# An antibody Fv at the surface of PulL

The starting design was an antibody Fv that sat on its target mainly through the light chain. That target was PulL, a pullulanase secretion protein from the Klebsiella/Raoultella group, possibly represented here by a single domain. Every structure and change in binding below was predicted, and none was measured.

Target: MNKINASPQAMLIVRLAAAQAPLHWQLFAPGEPHHEASGRWPTDDASPFPALAEQYPAWVLIPASDCAFHSLTLPAGLRKPPLQVAPFLLEEQLADDVEATHFALLHRQQAQCEIVAVQRQKMRDWLARCESLSLQPLALTPDVLALPWQPPAWSAVAGGRAVADPPPAVGRHGGGKTSG

Starting design: VH: EVQLQQSGPELVQPGASVKISCKTSGYTFTDHHMHWVKQSHGKSLEWIGGIYPNSGSTSYKQSFKDKATLTVDKSSSTAYMELNSLTSEDSAVYYCATISGEYWGQGTLVTVSA VL: DILLTQSPAILSVSPGERVSFSCRASQSVNFLFHWFQQRINGSPRLLIEYTDFRASGIPSRFSGSGSGTDFTLTINSVESEDIADYYCQQFHGRILTFGSGTKLEIK

This is the structural model for those sequences.
């Protein structure tokens, strides 16, 4: 058996579910096999999750079904940040008003941008749920962009880079699981 | 609707202890952290510590670890902070706050004087 | 430990002016970042939660922005009732930290 010596710090991976379904959590300890604790919350059984949520930073996975993914080309000569202009370039494609939508940059190569859009209220609800559970979110990432037990490489950088990065405009973030 | 009602002002001598209560209503007490905040006259807000009523788990600012003790009584939805070995530096208004700081108690004035 | 430094310590503006409050963290923090108003003799009042969401009942002239180490509270058109102290606050690793505060004066 080979031991791979890669050592990011231990963290929780928390998959938030749609509606009122229980969340799924997994404690990830780098360099170890997948024998880490995992489970659902809430649950009728005794659970270490409340204590783990307070102890470890969390990589939070949000439902990709609540996200819209867009590709766009920025206008030539544009000096404004991509997220400052992308909302207006995408406006006709959005299901909701631009002001009710949170945008995050997934990837940029020159003038080509990959953008994710999410309802602002959903972002707020997810963030509120994180705080109520005493989670310490490093990032909120669409679940389709992550392996079952590892975050995406673009999200592995410490320091709060996430789907929830603030747009240049007013208002962002929604969090929580409380939808009827 | 949500209310945090703190106990009344305290006038105490140096070396004594004081226990401040924060009685809550209008929300599920065990679902949210309760935090305690110190504000000396004319000074900024200073976090003391927090407690999660569901588990009783506490965290403290390092400078308060030997000064403050946080507890809860789930049956009465009441949080408590005990301050020990009081000195004049402990004279301040103390607040409880919950739900991301959306709700604050009215403050409890503690005056330590010889 | 994370330090939150607010600058300037005092802002003096005329009614109707736009004003911005700055809060800088000593290291990168997440978006569990809030702004509070405290009027004289009052308890702190939540204005902005999670960086840029207005709390319930807060007028639309208040807004928040920022990421990483730099966070801003803005009042688009200051009113006399906005005279208060303003504090930033963040949650990181189960520790809350308040900023040093900025006093808003009118005139």
């Amino acid at each position: 058996m080979n031991k791979i010596n890669a050592s990011p710090q231990a963290m929780l991976i928390v998959r938030l579910a749609a509606a009122q379904a229980p969340l799924h959590w997994q404690l990830f300890a780098p360099g170890e096999p997948h024998h880490e604790a995992s489970g659902r919350w809430p649950t009728d059984d005794a659970s270490p999750f409340p204590a783990l949520a307070e102890q470890y930073p969390a990589w939070v996975l949000i439902p990709a079904s609540d996200c819209a993914f867009h590709s766009l080309t920025l206008p030539a000569g544009l000096r404004k940040p991509p997220l400052q202009v992308a909302p207006f370039l995408l406006e006709e494609q959005l299901a909701d008003d631009v002001e009710a939508t949170h945008f995050a940059l997934l990837h940029r190569q020159q003038a080509q941008c990959e953008i994710v859009a999410v309802q602002r209220q959903k972002m707020r609800d997810w963030l509120a749920r994180c705080e109520s559970l005493s989670l310490q979110p490093l990032a909120l990432t669409p679940d389709v962009l992550a392996l079952p037990w590892q975050p995406p490489a673009w999200s592995a950088v410490a320091g709060g880079r996430a789907v929830a990065d603030p747009p240049p405009a007013v208002g962002r973030h929604g969090g929580g699981k409380t939808s009827g | 609707e949500v209310q945090l009602q703190q106990s009344g002002p305290e006038l105490v001598q140096p070396g004594a202890s004081v226990k401040i209560s924060c009685k809550t209503s209008g929300y599920t007490f065990t679902d949210h952290h309760m935090h305690w905040v110190k504000q000396s006259h004319g000074k900024s807000l200073e976090w003391i510590g927090g407690i999660y009523p569901n588990s009783g788990s506490t965290s403290y600012k390092q400078s308060f670890k030997d000064k403050a003790t946080l507890t809860v009584d789930k049956s009465s939805s009441t949080a408590y902070m005990e301050l020990n070995s009081l000195t004049s530096e402990d004279s301040a208004v103390y607040y409880c706050a919950t739900i991301s700081g959306e709700y604050w108690g009215q403050g409890t004035l503690v005056t330590v004087s010889a | 430990d994370i330090l939150l430094t607010q600058s300037p310590a005092i802002l003096s503006v005329s009614p109707g002016e736009r004003v911005s409050f700055s809060c800088r963290a000593s290291q990168s923090v997440n978006f569990l970042f809030h702004w509070f108003q405290q009027r004289i003799n009052g308890s702190p009042r939540l204005l902005i939660e999670y960086t840029d969401f207005r709390a319930s009942g807060i007028p639309s002239r208040f807004s928040g922005s920022g990421s990483g180490t730099d966070f801003t509270l803005t009042i688009n058109s200051v009113e006399s009732e906005d005279i208060a102290d303003y504090y930033c606050q963040q949650f990181h690793g189960r520790i809350l930290t308040f900023g040093s505060g900025t006093k808003l004066e009118i005139k």

Numbering runs sequentially along each chain, with no antibody scheme applied, and binder residues are marked heavy or light.

Light Tyr50 lay along a target helix, against Arg124, Leu127, Ala128 and Glu131, and hydrogen-bonded to that glutamate, as did light His34 and heavy Ser100. Light Glu49 formed a salt bridge with target Arg124, and light Phe53 rested on Arg120 and Arg124. Further out, light Phe31 met target Leu127 and Leu140, light Leu32 met Pro137, and light Arg94 reached Glu54. Each candidate was made from, and compared with, the best design so far, called the template.

## The heavy loops and the target helix

The heavy H33K variant was predicted to bind about as strongly as the starting design. Heavy His33, in CDR-H1, had only grazed target Ser134, and the lysine found no lasting partner. The pose shifted, bringing light Phe31 onto target Ala158 and Gly159 but costing light His34 its hydrogen bond to Glu131. Gains and losses apparently cancelled, and the template stayed as it was.

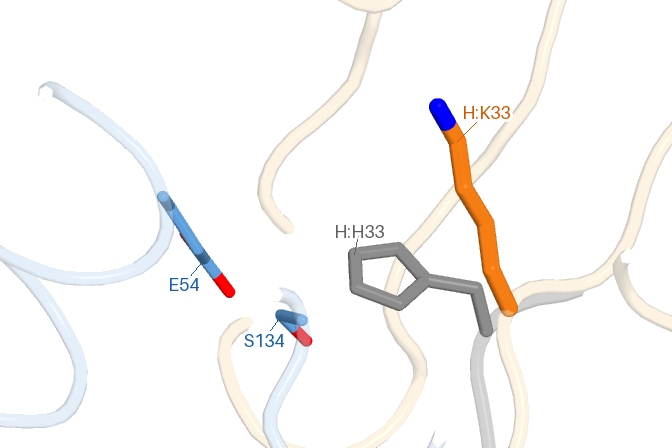
Heavy H33K near target Glu54 and Ser134, with the old side chain gray, the new one orange and target residues blue. Dashes in these pictures mark polar contacts in a single prediction; only those that persist from model to model count as bonds in the text.

Next to the template, the heavy S100Y + light D52H variant was predicted to bind far worse. Heavy Ser100, in CDR-H3, had hydrogen-bonded to target Glu131, while light Asp52, in CDR-L2, had just brushed Arg120. The variant could not be placed reliably, so its contacts were unknown. A tyrosine may have crowded the serine's site, or losing an acid near an arginine may have hurt, but the two effects could not be separated.

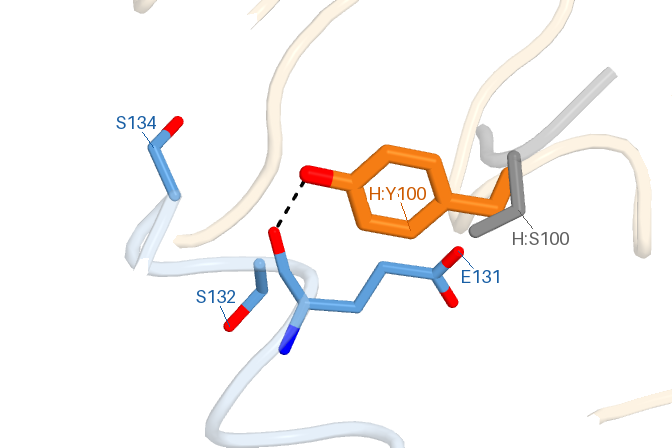
Heavy S100Y beside target Glu131, Ser132 and Ser134.

For light Y50W, the computed verdict was strongly detrimental. Light Tyr50, in CDR-L2, had covered the target helix from Arg124 to Glu131, and with tryptophan no dependable pose emerged. An indole is bulkier than a phenol and lacks the hydroxyl that had bonded to Glu131, so this site probably needed tyrosine's particular shape and polarity. The starting design remained the template.

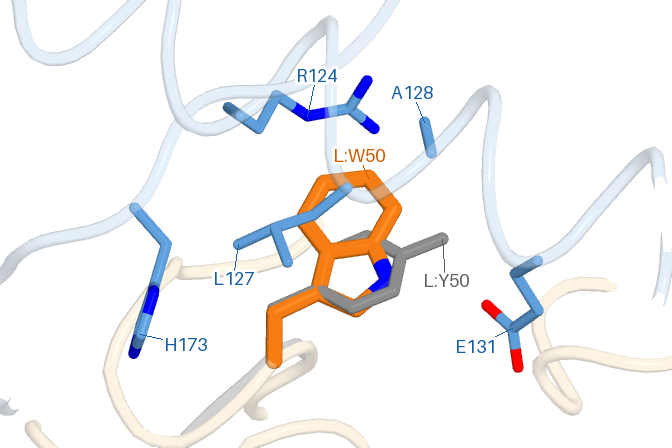
Light Y50W laid onto the earlier pose, with target Arg124, Leu127, Ala128 and Glu131.

## Around target Glu131 and Leu127

The light F91R variant was predicted to bind more strongly, and it became the template. Light Phe91, in CDR-L3, had made no persistent contact. The arginine lay against target Glu131 and Ser134, formed a salt bridge with the glutamate and hydrogen-bonded to the backbone of Leu135. A long, positive hydrogen-bond donor seemed well suited to this acidic helix end and the loop beyond it. As the pose adjusted, light Asp52 also gained a salt bridge with target Arg120.

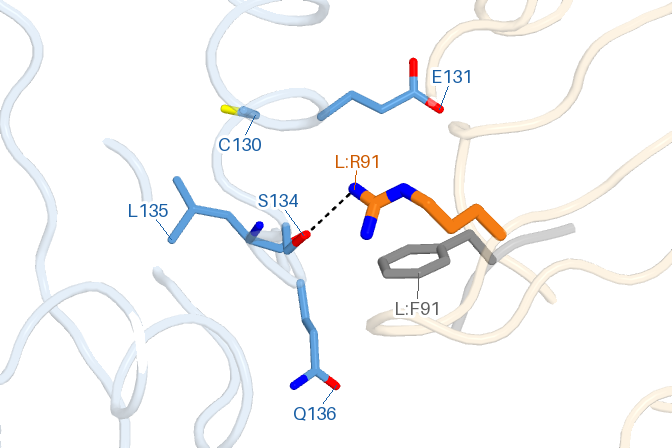
Light F91R with target Cys130, Glu131, Ser134, Leu135 and Gln136.

Against this new template, light F53D + light H92A bound far worse in the prediction and was dropped. Light Phe53 had spread over target Arg120, Met123, Arg124 and Leu127, whereas light His92 had hardly reached Gln136. There was no trustworthy pose to inspect. Losing the ring seemed the likelier cause, since a short carboxylate cannot cover methionine, leucine and arginine stems, but the alanine may have contributed.

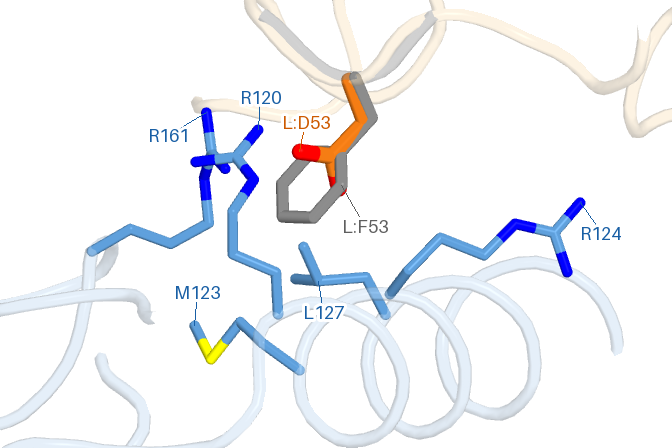
Light F53D laid onto the earlier pose, with target Arg120, Met123, Arg124 and Leu127.

Heavy S100P + light F31Y was computed to be beneficial, and both replacements were carried forward. Heavy Ser100 by then only skimmed target Glu131, while the proline ring fitted against Ala128, Glu131 and Ser132. In CDR-L1, light Tyr31 kept the phenylalanine's contacts with target Leu127 and Pro137 and exchanged Leu140 for Gly159.

The Fv also moved, engaging CDR-H2: heavy Tyr52 met target Ser134, heavy Asn54 met Pro50, and heavy Ser55 hydrogen-bonded to Glu54. This broader heavy-chain footprint may have outweighed some lost light-chain contacts with Glu131, although neither replacement could be credited alone.

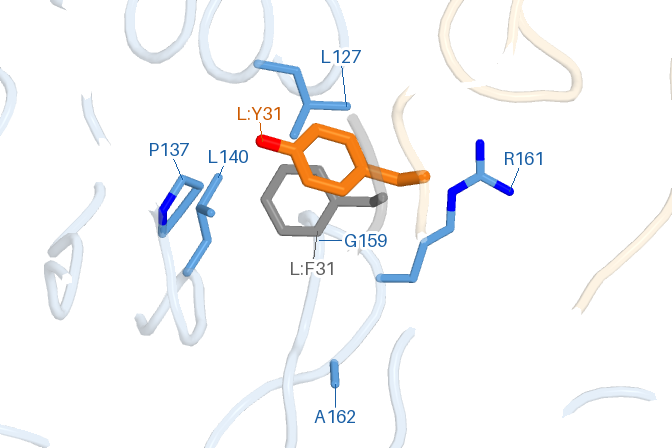
Light F31Y among target Leu127, Pro137, Leu140 and Gly159.

The heavy H32Y + light R91K variant was expected to bind less strongly and was not kept. Heavy Tyr32 settled on target Ser132, which the histidine had scarcely touched. Light Lys91, however, lost the arginine's salt bridge and retained only a glancing contact with target Glu131, and the recent CDR-H2 contacts disappeared as the pose shifted. Positive charge alone may not substitute for a guanidinium, though the tyrosine could share the blame.

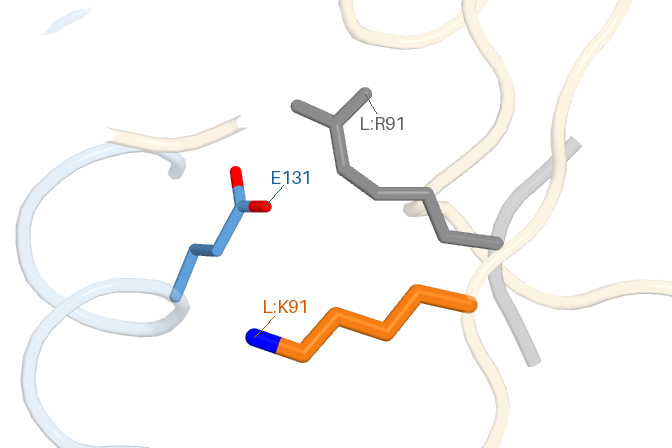
Light R91K beside target Glu131.

## The arginine patch and the light loops

Compared with the template, light F53Y was predicted to bind better, and it took over as template. The tyrosine stayed on target Arg120, Met123 and Arg124 but gave up the phenylalanine's contacts with Leu127 and Arg161. Elsewhere, heavy Tyr52 gained a hydrogen bond to the backbone of target Ser132, and light Leu32 met Glu131. A more polar ring may suit an arginine-rich edge, but the hydroxyl showed no bond of its own, so the local contacts did not really explain the gain.

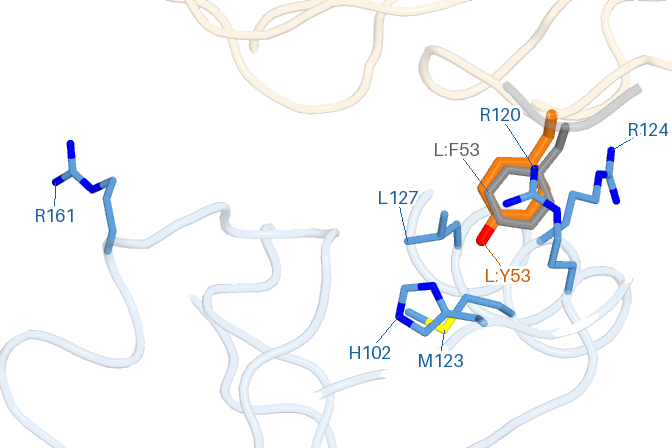
Light F53Y with target Arg120, Met123, Arg124, Leu127 and Arg161.

The modelled effect of light E49S was severely detrimental. Light Glu49, a framework residue, had both leaned on target Arg124 and paired with its charge, whereas serine offered only a hydrogen bond. Heavy-chain contacts rearranged too, with heavy His33 and Tyr52 losing bonds to the target backbone. A neutral hydroxyl was apparently a poor substitute for the salt bridge, and the glutamate stayed.

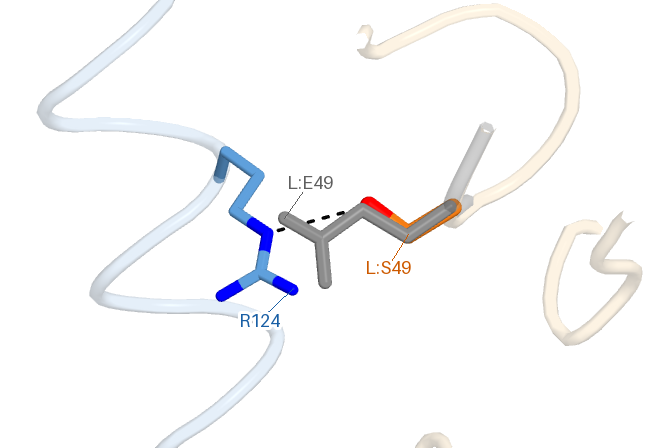
Light E49S beside target Arg124, with the old binder laid onto the new pose.

The light E49S + light R94N variant was predicted to bind less strongly than the template, which was retained. Light Ser49 again merely hydrogen-bonded to target Arg124. In CDR-L3, light Asn94 gave up the arginine's salt bridge to target Glu54 and sat loosely near Glu54 and Ser134. The penalty was smaller than for light E49S alone, suggesting that the asparagine helped, perhaps through a shifted pose in which heavy Glu102 paired with target Arg124.

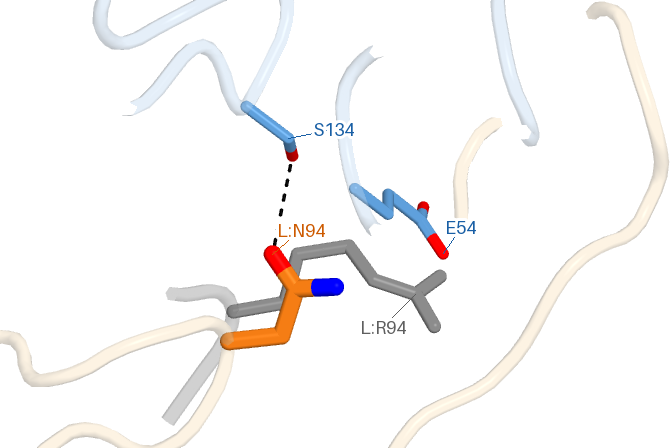
Light R94N near target Glu54 and Ser134, with the old binder laid onto the new pose.

Next to the template, light L32F + light R94N was modelled as binding better, and both replacements were kept. Light Leu32 had touched only target Glu131, while the larger phenylalanine spanned Cys130, Glu131 and Pro137. Light Asn94 traded the salt bridge with target Glu54 for a hydrogen bond to Ser134. In the altered pose, light Tyr31 also reached target Leu140 and Gly171. The ring plausibly filled space between helix and loop while the short amide suited the serine, but their shares of the gain were unresolved.

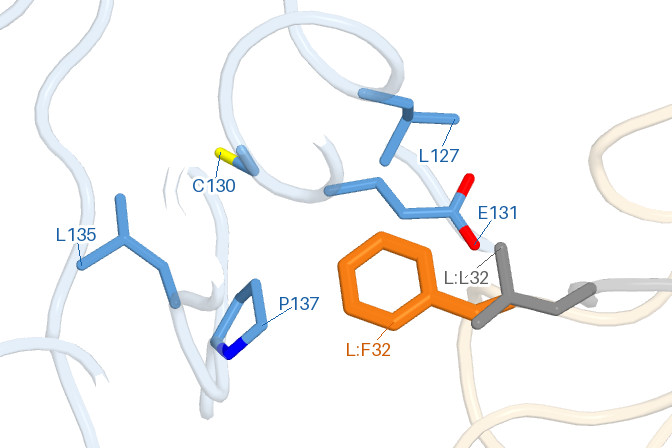
Light L32F with target Leu127, Cys130, Glu131, Leu135 and Pro137.

For light Y53E, the computed verdict was detrimental, and the tyrosine stayed. Light Tyr53 had been lying across target Arg120 and Arg124. The glutamate made a salt bridge with Arg120 but let go of Arg124, and light Tyr31 lost touch with Arg172. With light Glu49 and Asp52 already supplying negative charge nearby, aromatic cover was probably worth more than another acid, consistent with the earlier candidate carrying aspartate here.

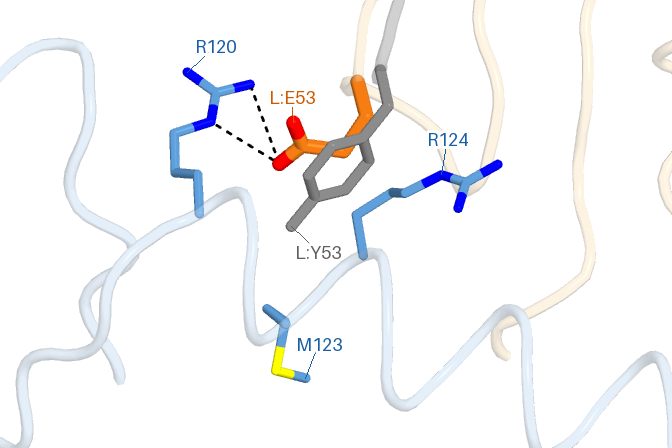
Light Y53E beside target Arg120, Met123 and Arg124.

## The heavy-chain rim

The heavy I99D + heavy P100T variant was expected to bind about as strongly as the template, which it did not displace. Heavy Ile99 had rested on target Glu131, and the aspartate instead hydrogen-bonded to Ser132. Heavy Pro100 had by then only marginal contact with Glu131, and the threonine likewise just skimmed the helix. The pose shifted and light Tyr31 lost target Gly171 and Arg172, which may have offset the new polar contact.

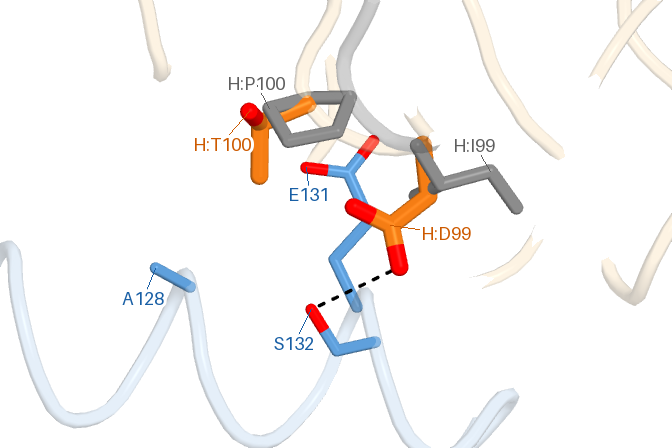
Heavy I99D + heavy P100T near target Ala128, Glu131 and Ser132.

Set beside the template, heavy N54L + heavy P100T was predicted to bind about equally well and was not adopted. Heavy Asn54 had hovered near target Trp41 and Pro50. The leucine made firmer contact with Trp41, and heavy Thr100 closed on target Glu131 as the pose moved. The contacts did not explain why this extra packing brought no clear benefit.

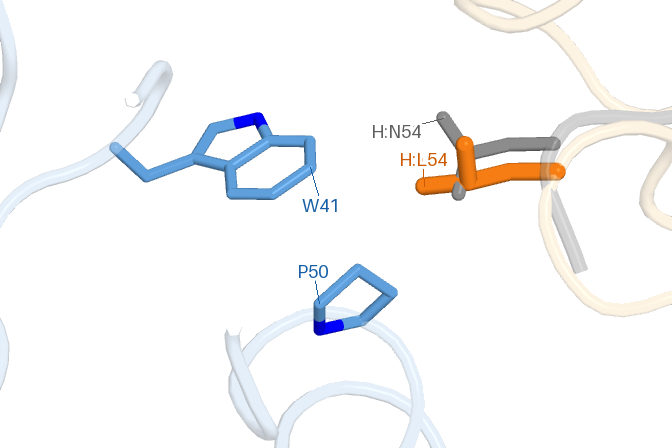
Heavy N54L beside target Trp41 and Pro50.

## The interface as a whole

The best design overall carried heavy S100P and light F31Y + L32F + F53Y + F91R + R94N. It was predicted to bind far better than the start, with a confidently modelled interface.

Final design: VH: EVQLQQSGPELVQPGASVKISCKTSGYTFTDHHMHWVKQSHGKSLEWIGGIYPNSGSTSYKQSFKDKATLTVDKSSSTAYMELNSLTSEDSAVYYCATIPGEYWGQGTLVTVSA VL: DILLTQSPAILSVSPGERVSFSCRASQSVNYFFHWFQQRINGSPRLLIEYTDYRASGIPSRFSGSGSGTDFTLTINSVESEDIADYYCQQRHGNILTFGSGTKLEIK

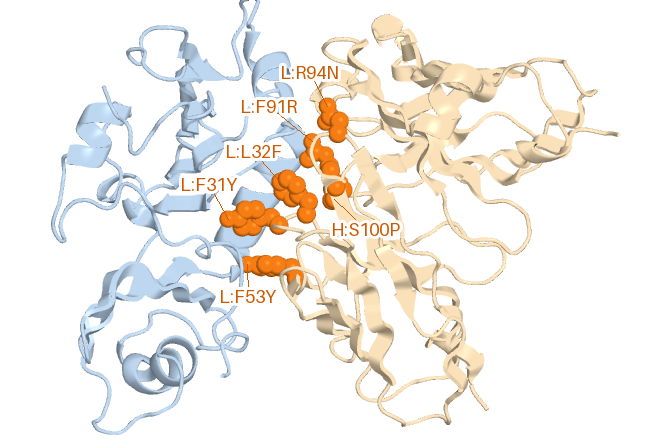
The whole final complex, with the target pale blue, the binder pale orange and side chains that differ from the start as orange spheres.

The predictions favored a binder whose light chain gripped the target helix from Arg120 to Glu131 and the loop after it. At the basic end, they preferred an acid at light 49 for target Arg124 and tyrosine at light 53, with light Asp52 pairing with Arg120. Target Glu131 was best served by light Tyr50 and Arg91, joined by light His34. Around target Pro137 and Ser134, the favored designs had aromatic rings at light 31 and 32 and asparagine at light 94, although each arrived in a paired replacement.

The predictions argued against serine at light 49, tryptophan at light 50 and an acid in place of the ring at light 53. Less certainly, they disfavored lysine at light 91 and a bulky ring at heavy 100, where compact proline or threonine was accommodated. Heavy 33, 54 and 99 tolerated the replacements tried but offered no clear predicted gain.